We began with a minibinder of 94 residues, set against a bacterial polymerase nucleotidyl transferase domain-containing protein.

Target sequence: MTNKEEILFYLRQFKKEKKERYSILRVGVFGSVARDDMTAESDIDVVVELGKADLFYLIGIKQELEEALHRKVDIIRYRNNMNAFLKQRIDKEAVYV

Starting design: NKSSEAKELLSEAVKIFKKYFKSFGNNFADDDIIDWLKEPIENTSKDSSKVEELKKEVLKIVENSGDIKTIEELYKLFQKIKEKVHSAIVEYFQ

Structure prediction before any mutation:
């Protein structure tokens, strides 16, 4: 599953099935996936917003997504106080499911 | 001064956590670790031990942990550390 549409379809199912387990409020992609310019070797940049700031939820989400998508996933927890450049990029680019 | 000592304890805990995450191929932001350490715990022990004693206890927990190979083992280790430092860290952020 390497194209944007397949990734978004999987993320939509993942959110539906795992919302309670990981306290997911929102999940989306940004970076090269969101811009439709990913390569075969591109990492998948995923942004999540969680109802509970649980570091091990982030680890769990990352591991499940990497297993399903067969690609490295860089997961970022969305926060109001996060790095300003990253926040602006996510706010501009992210495609949420 | 108590604030300065709590900040040092927090910095030490973050260093420890980042070291373990790096060995698992993860590179989470300091804020993700700090926010997790600040989250309420079920056992809200009000440990008033001095920060230097808490730092020694944390290092002892790490030394006694053995070889951490799974995420579940890592969670248990980090939970032990969090239980020791939580009240001091929360007080620092008040």
């Amino acid at each position: 599953m390497t194209n944007k549409e397949e990734i978004l379809f999987y993320l939509r199912q993942f959110k539906k099935e795992k919302k309670e387990r990981y306290s997911i409020l929102r999940v989306g992609v940004f970076g090269s996936v969101a811009r439709d310019d990913m390569t075969a070797e591109s990492d998948i940049d995923v942004v999540v917003e969680l109802g509970k700031a649980d570091l091990f939820y982030l680890i769990g989400i990352k591991q499940e997504l990497e297993e399903a998508l067969h690609r490295k996933v860089d997961i970022i927890r969305y926060r109001n106080n996060m790095n300003a450049f990253l926040k602006q990029r996510i706010d501009k680019e992210a495609v949420y499911v | 001064n108590k604030s300065s000592e709590a900040k040092e304890l927090l910095s030490e805990a973050v260093k420890i956590f980042k070291k373990y995450f790096k060995s698992f191929g993860n590179n989470f932001a300091d804020d993700d670790i700090i926010d997790w350490l600040k989250e309420p715990i079920e056992n809200t022990s009000k440990d008033s031990s001095k920060v230097e004693e808490l730092k020694k206890e944390v290092l002892k927990i790490v030394e006694n942990s053995g070889d951490i190979k799974t995420i579940e083992e890592l969670y248990k280790l980090f939970q032990k550390i969090k239980e020791k430092v939580h009240s001091a860290i929360v007080e620092y952020f008040q």

Every structure and binding outcome described here was predicted by computer, and none was measured.

The binder sat over a hydrophobic patch on a target helix, formed by Leu55, Phe56, Leu58 and Ile59. It covered this patch with Phe21 from its first helix, Phe28 from a loop, Trp36 from its second helix, and Ile71, Leu74, Tyr75 and Phe78 from its fourth. Alongside, its Asp31, Asp32 and Asp35 formed salt bridges with the target's Arg77 and Arg79, while its Glu39 hydrogen-bonded to the backbone of target Ala53. Each step tested a mutation against the best design so far, which we will call the reference.

## Step 1: Asn26 to leucine

The first mutation put leucine in place of Asn26, a binder loop residue that only grazed the target's Lys62. The modelled interface improved greatly, and this design became the reference. Leucine lay against both Ile59 and Lys62 of the target, although binder Phe21 lost touch with Ile59. A nonpolar side chain probably suited the edge of the patch, where even lysine offers a hydrocarbon stem.

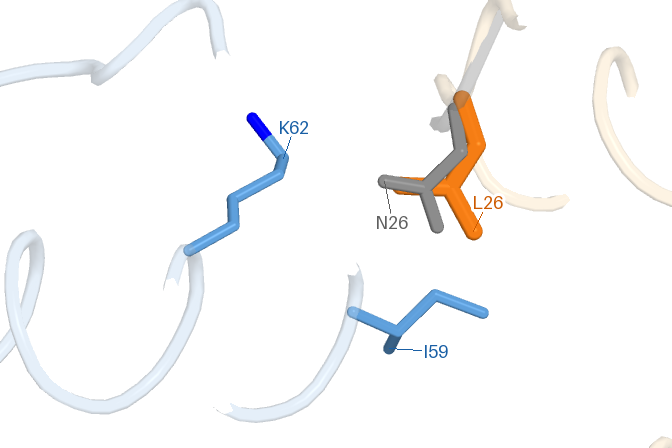
Leucine in place of Asn26 beside target Ile59 and Lys62, with the old side chain gray, the new one orange and target residues blue. In every panel, a dashed line is a polar contact in that particular model; the description keeps to bonds found in a majority of the models.

## Step 2: Phe28 to proline

Next came proline in place of the binder's Phe28, whose ring spanned target Leu55, Leu58 and Ile59. Predicted binding was sharply reduced, and the reference stood. Proline reached only Leu55, and binder Asp35 lost its packing against target Arg77. The small ring presumably left the patch exposed, and it may also have constrained the loop.

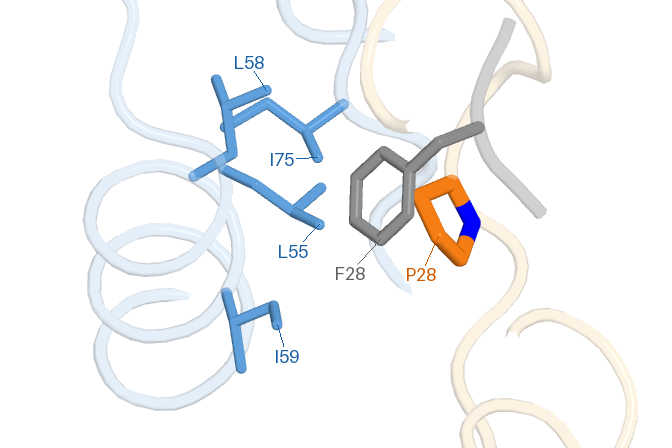
Proline in place of Phe28, with target Leu55, Leu58, Ile59 and Ile75.

## Step 3: Ile71 to aspartate

On the binder's fourth helix, aspartate went in place of Ile71, which rested against target Phe56 and Ile59. This variant came out far behind in the prediction and was dropped. It could not be placed reliably on the target, so we had no new contacts to read. Bringing a charge against hydrophobic side chains is generally costly, which may be the explanation.

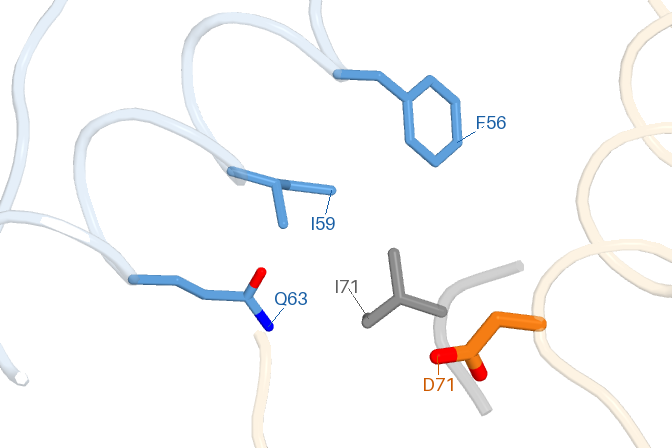
Aspartate in place of Ile71, overlaid on the earlier design's pose, with target Phe56, Ile59 and Gln63.

## Step 4: Asp32 to lysine

What about lysine in place of the binder's Asp32, a salt-bridge partner of target Arg77 and Arg79? The mutation was predicted to be very harmful and was not kept. Again, the binder's position was uncertain. Reversing the charge likely turned attraction to the arginines into repulsion.

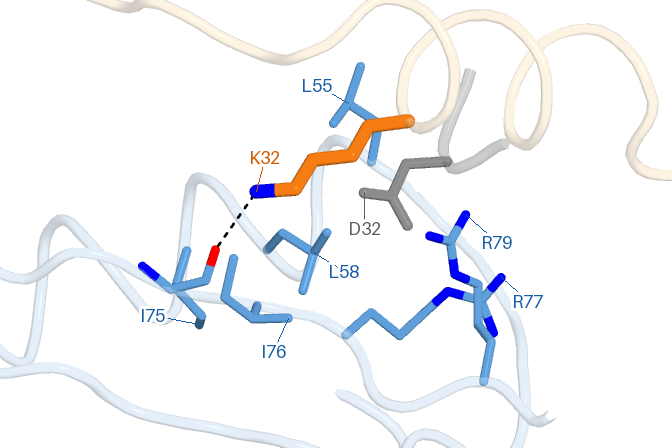
Lysine in place of Asp32, with target residues including Leu58, Arg77 and Arg79.

## Step 5: Phe78 to leucine

This step put leucine in place of the binder's Phe78, which leaned on target Phe56. The modelled interface deteriorated, so phenylalanine stayed. Leucine hardly reached the target's ring, suggesting that the larger aromatic side chain was needed to span the gap.

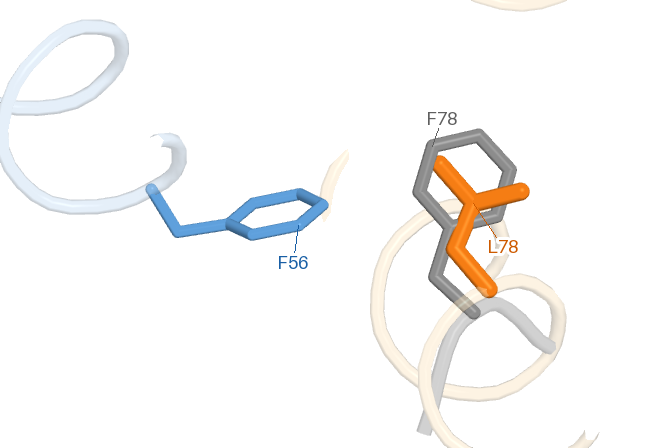
Leucine in place of Phe78, with target Phe56.

## Step 6: Trp36 to tyrosine

The binder's second helix then received tyrosine in place of Trp36, which lay across target Asp54, Leu55 and Phe56. Predicted binding was improved, and tyrosine was carried forward. It kept the same neighbours, while binder Glu39 gained a contact with target Lys52. Perhaps the smaller ring let this region settle more closely, though the contacts offered only that hint.

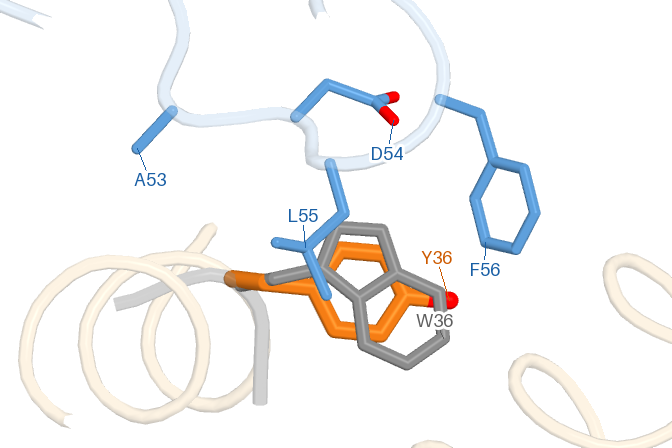
Tyrosine in place of Trp36, with target Ala53, Asp54, Leu55 and Phe56.

## Step 7: Leu74 to valine

Here the mutation was valine in place of the binder's Leu74, another neighbour of target Phe56. It came out behind in the prediction and was set aside. Valine still met Phe56, but target Ile59 lost contact with binder Ile71 and regained it with binder Phe21. The shorter, beta-branched side chain may have shifted how the fourth helix sat.

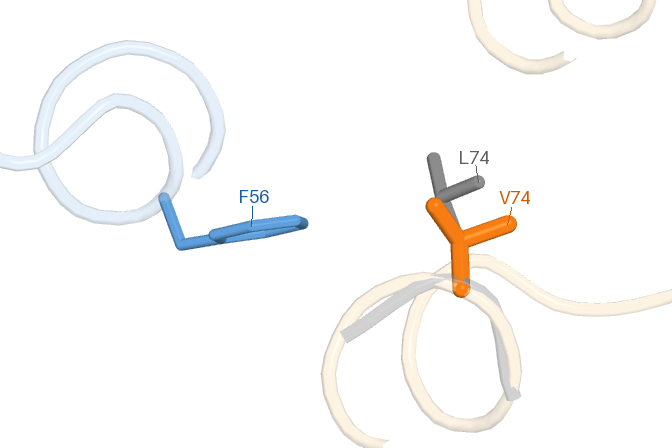
Valine in place of Leu74, with target Phe56.

## Step 8: Phe21 to leucine

In the binder's first helix, leucine went in place of Phe21, which touched target Leu55. This was predicted to be helpful, and it joined the reference. Leucine held the same contact, and the differences appeared around it. Binder Phe28 reached target Ile75, binder Asp32 met target Leu58, and target Leu55 exchanged binder Ile33 for binder Phe78. Removing some bulk plausibly let the surrounding side chains fit better.

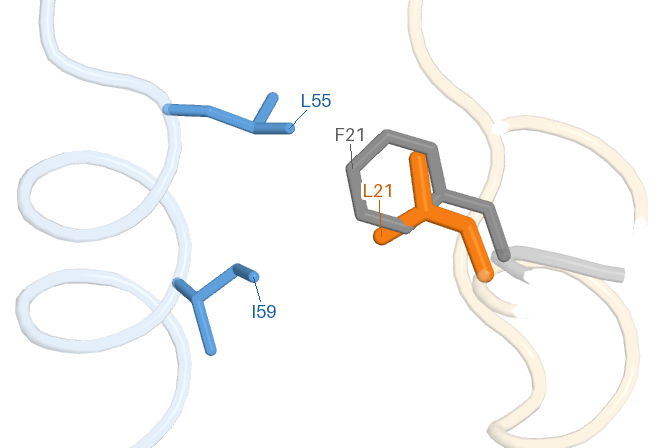
Leucine in place of Phe21, with target Leu55 and Ile59.

## Step 9: Asp35 to glutamate

Then came glutamate in place of the binder's Asp35, which lay against target Arg77 and formed a salt bridge with it. The modelled interface deteriorated badly, and aspartate was retained. Glutamate kept the salt bridge but rested on target Ala53 instead. Binder Glu39 lost its packing and backbone hydrogen bond there and ended up near the like charge of target Asp54. One extra methylene apparently sufficed to displace a neighbour.

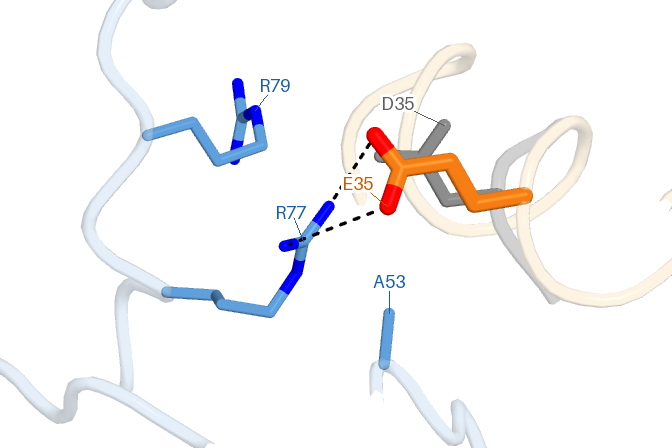
Glutamate in place of Asp35, with target Ala53, Arg77 and Arg79.

## Step 10: Leu26 to isoleucine

Back in the binder's loop, isoleucine went in place of Leu26, which contacted target Ile59 and Lys62. Predicted binding was reduced, leaving the reference as it was. Isoleucine kept only Ile59, and losses elsewhere included the contact between binder Leu21 and target Leu55. Since the two side chains are isomers, shape seemed to matter here as well as hydrophobicity.

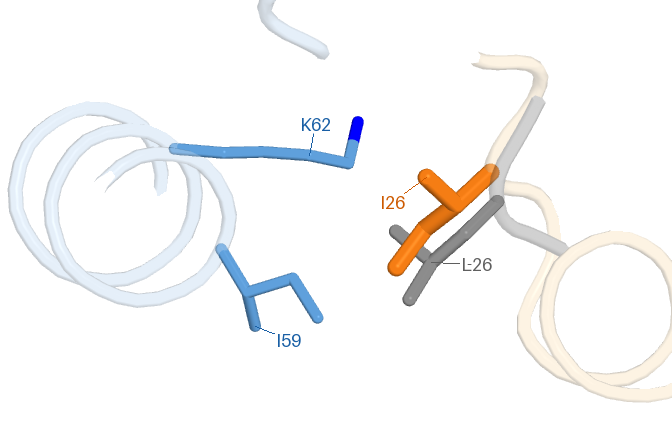
Isoleucine in place of Leu26, with target Ile59 and Lys62.

## Step 11: Phe28 to isoleucine

Nearby, isoleucine was tried in place of the binder's Phe28, which by then touched target Leu55, Leu58, Ile59 and Ile75. The prediction put this variant far behind, and it was discarded. Like proline, isoleucine reached only Leu55, and binder Glu39 also lost its hydrogen bond to target Ala53. Both replacements pointed to the breadth of the aromatic ring as the likely requirement.

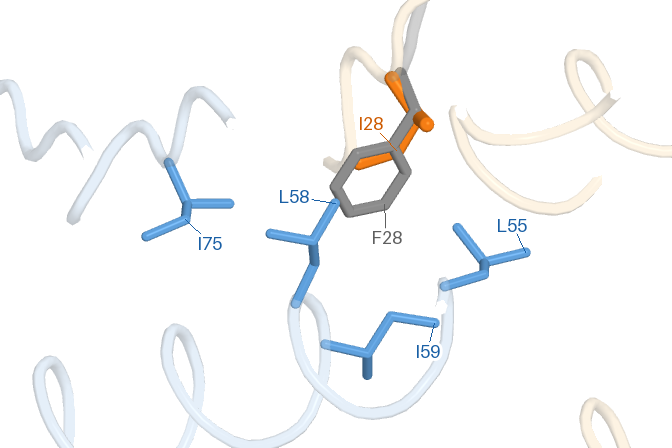
Isoleucine in place of Phe28, with target Leu55, Leu58, Ile59 and Ile75.

## Step 12: Ile71 to alanine

The next mutation put alanine in place of the binder's Ile71, still seated against target Phe56 and Ile59. Predicted binding was greatly reduced, so isoleucine remained. Alanine merely brushed Phe56. Losing hydrophobic bulk here thus appeared costly even without adding a charge.

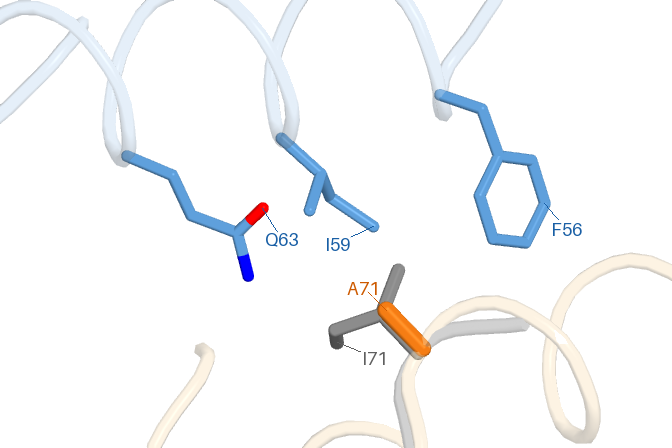
Alanine in place of Ile71, with target Phe56, Ile59 and Gln63.

## Step 13: Asp32 to serine

Serine then went in place of the binder's Asp32, which touched target Leu58 and paired with target Arg77 and Arg79. The modelled interface deteriorated markedly, and the reference held. Serine made only glancing contacts with target Leu55, Leu58 and Arg79, and binder Glu39 lost its backbone hydrogen bond. Taken with the lysine result, this suggested a need for negative charge at this position.

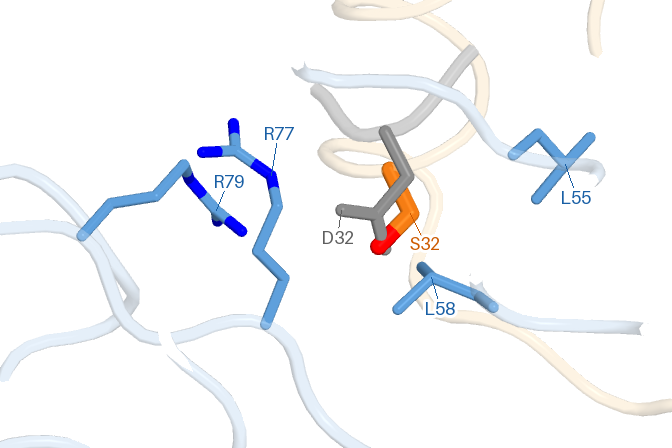
Serine in place of Asp32, with target Leu55, Leu58, Arg77 and Arg79.

## Step 14: Ile71 to aspartate on a later reference

Aspartate in place of the binder's Ile71 came up again, now with Tyr36 and Leu21 in the binder and the isoleucine still against target Phe56 and Ile59. It was predicted to be harmful, though by a smaller margin than before, and was not kept. This time aspartate hydrogen-bonded to target Gln63. That bond, unavailable to alanine, may have partly offset the lost hydrophobic contacts.

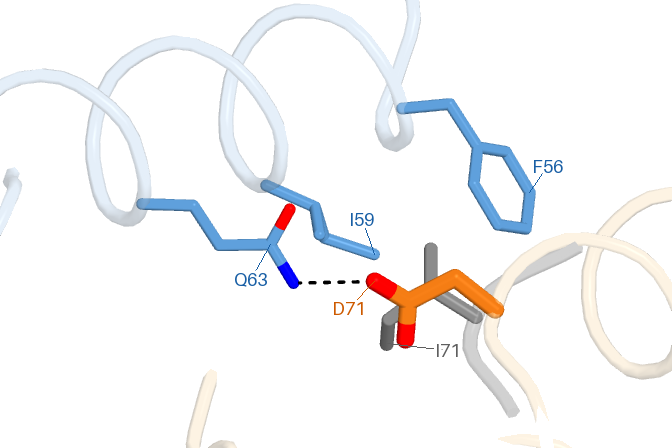
Aspartate in place of Ile71, with target Phe56, Ile59 and Gln63.

## Step 15: Glu39 to phenylalanine

This step put phenylalanine in place of the binder's Glu39, which lay along target Lys52 and Ala53 and hydrogen-bonded to the latter's backbone. The variant came out behind in the prediction, so glutamate stayed. The ring touched only Lys52, and it probably could not make up for the missing hydrogen bond.

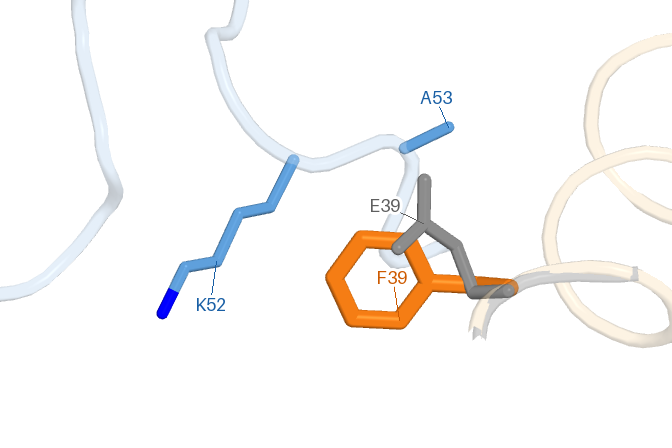
Phenylalanine in place of Glu39, with target Lys52 and Ala53.

## Step 16: Phe78 to isoleucine

Isoleucine went in place of the binder's Phe78, which by then contacted target Leu55 and Phe56. Predicted binding was much reduced, and the mutation was dropped. Isoleucine kept only Phe56, while binder Leu21 and Ile71 lost their hold on the patch. As with leucine, a smaller aliphatic side chain seemed a poor substitute for the ring, and beta-branching may have disturbed the helix further.

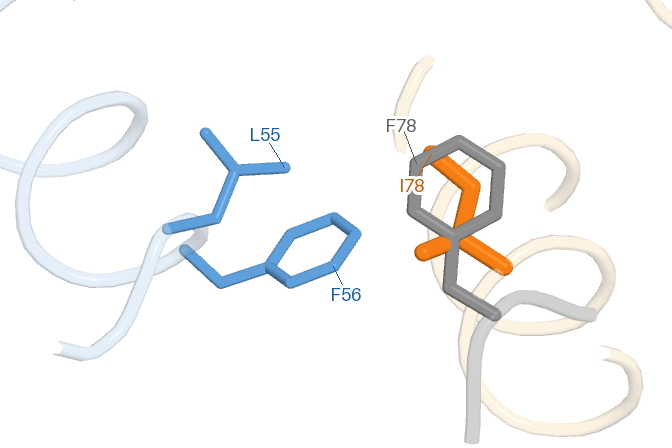
Isoleucine in place of Phe78, with target Leu55 and Phe56.

## The resulting design and what the target favored

The best design was the reference from step 8, with leucine in place of Phe21, leucine in place of Asn26 and tyrosine in place of Trp36. It came out far ahead of the start in the prediction, and its interface was modelled with confidence.

Final design: NKSSEAKELLSEAVKIFKKYLKSFGLNFADDDIIDYLKEPIENTSKDSSKVEELKKEVLKIVENSGDIKTIEELYKLFQKIKEKVHSAIVEYFQ

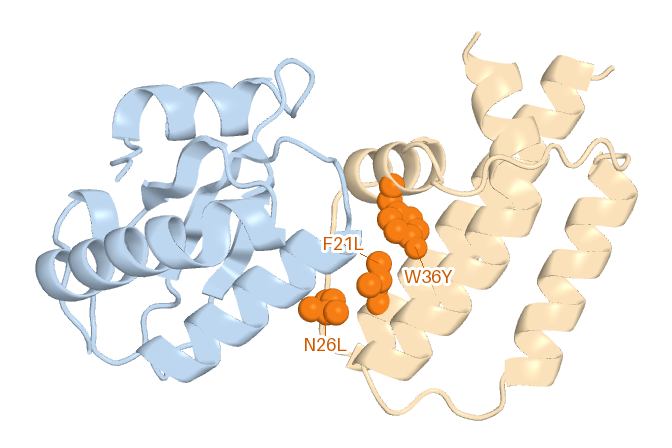
The final complex, with the target pale blue, the binder pale orange and the side chains that differ from the start as orange spheres.

So what did this target want? The predictions favored closely fitted hydrophobic cover for its Leu55, Phe56, Leu58 and Ile59. On the binder, that meant phenylalanine at 28 and 78, isoleucine at 71, and leucine at 26 and 74. Bigger was not always better, since leucine was preferred at 21 and tyrosine at 36. Beside the patch, the predictions favored aspartates at binder positions 32 and 35 facing the target's arginines, and glutamate at 39 reaching the backbone of target Ala53. The binder's Asp31 and Tyr75 also sat in the interface but were never varied.

The predictions argued against shrinking the binder's side chains at 28, 71, 74 and 78, placing aspartate at 71, or removing the acids at 32 and 39. Even conservative swaps, such as isoleucine at 26 or glutamate at 35, reduced predicted binding, so length and branching deserved as much attention as charge and hydrophobicity.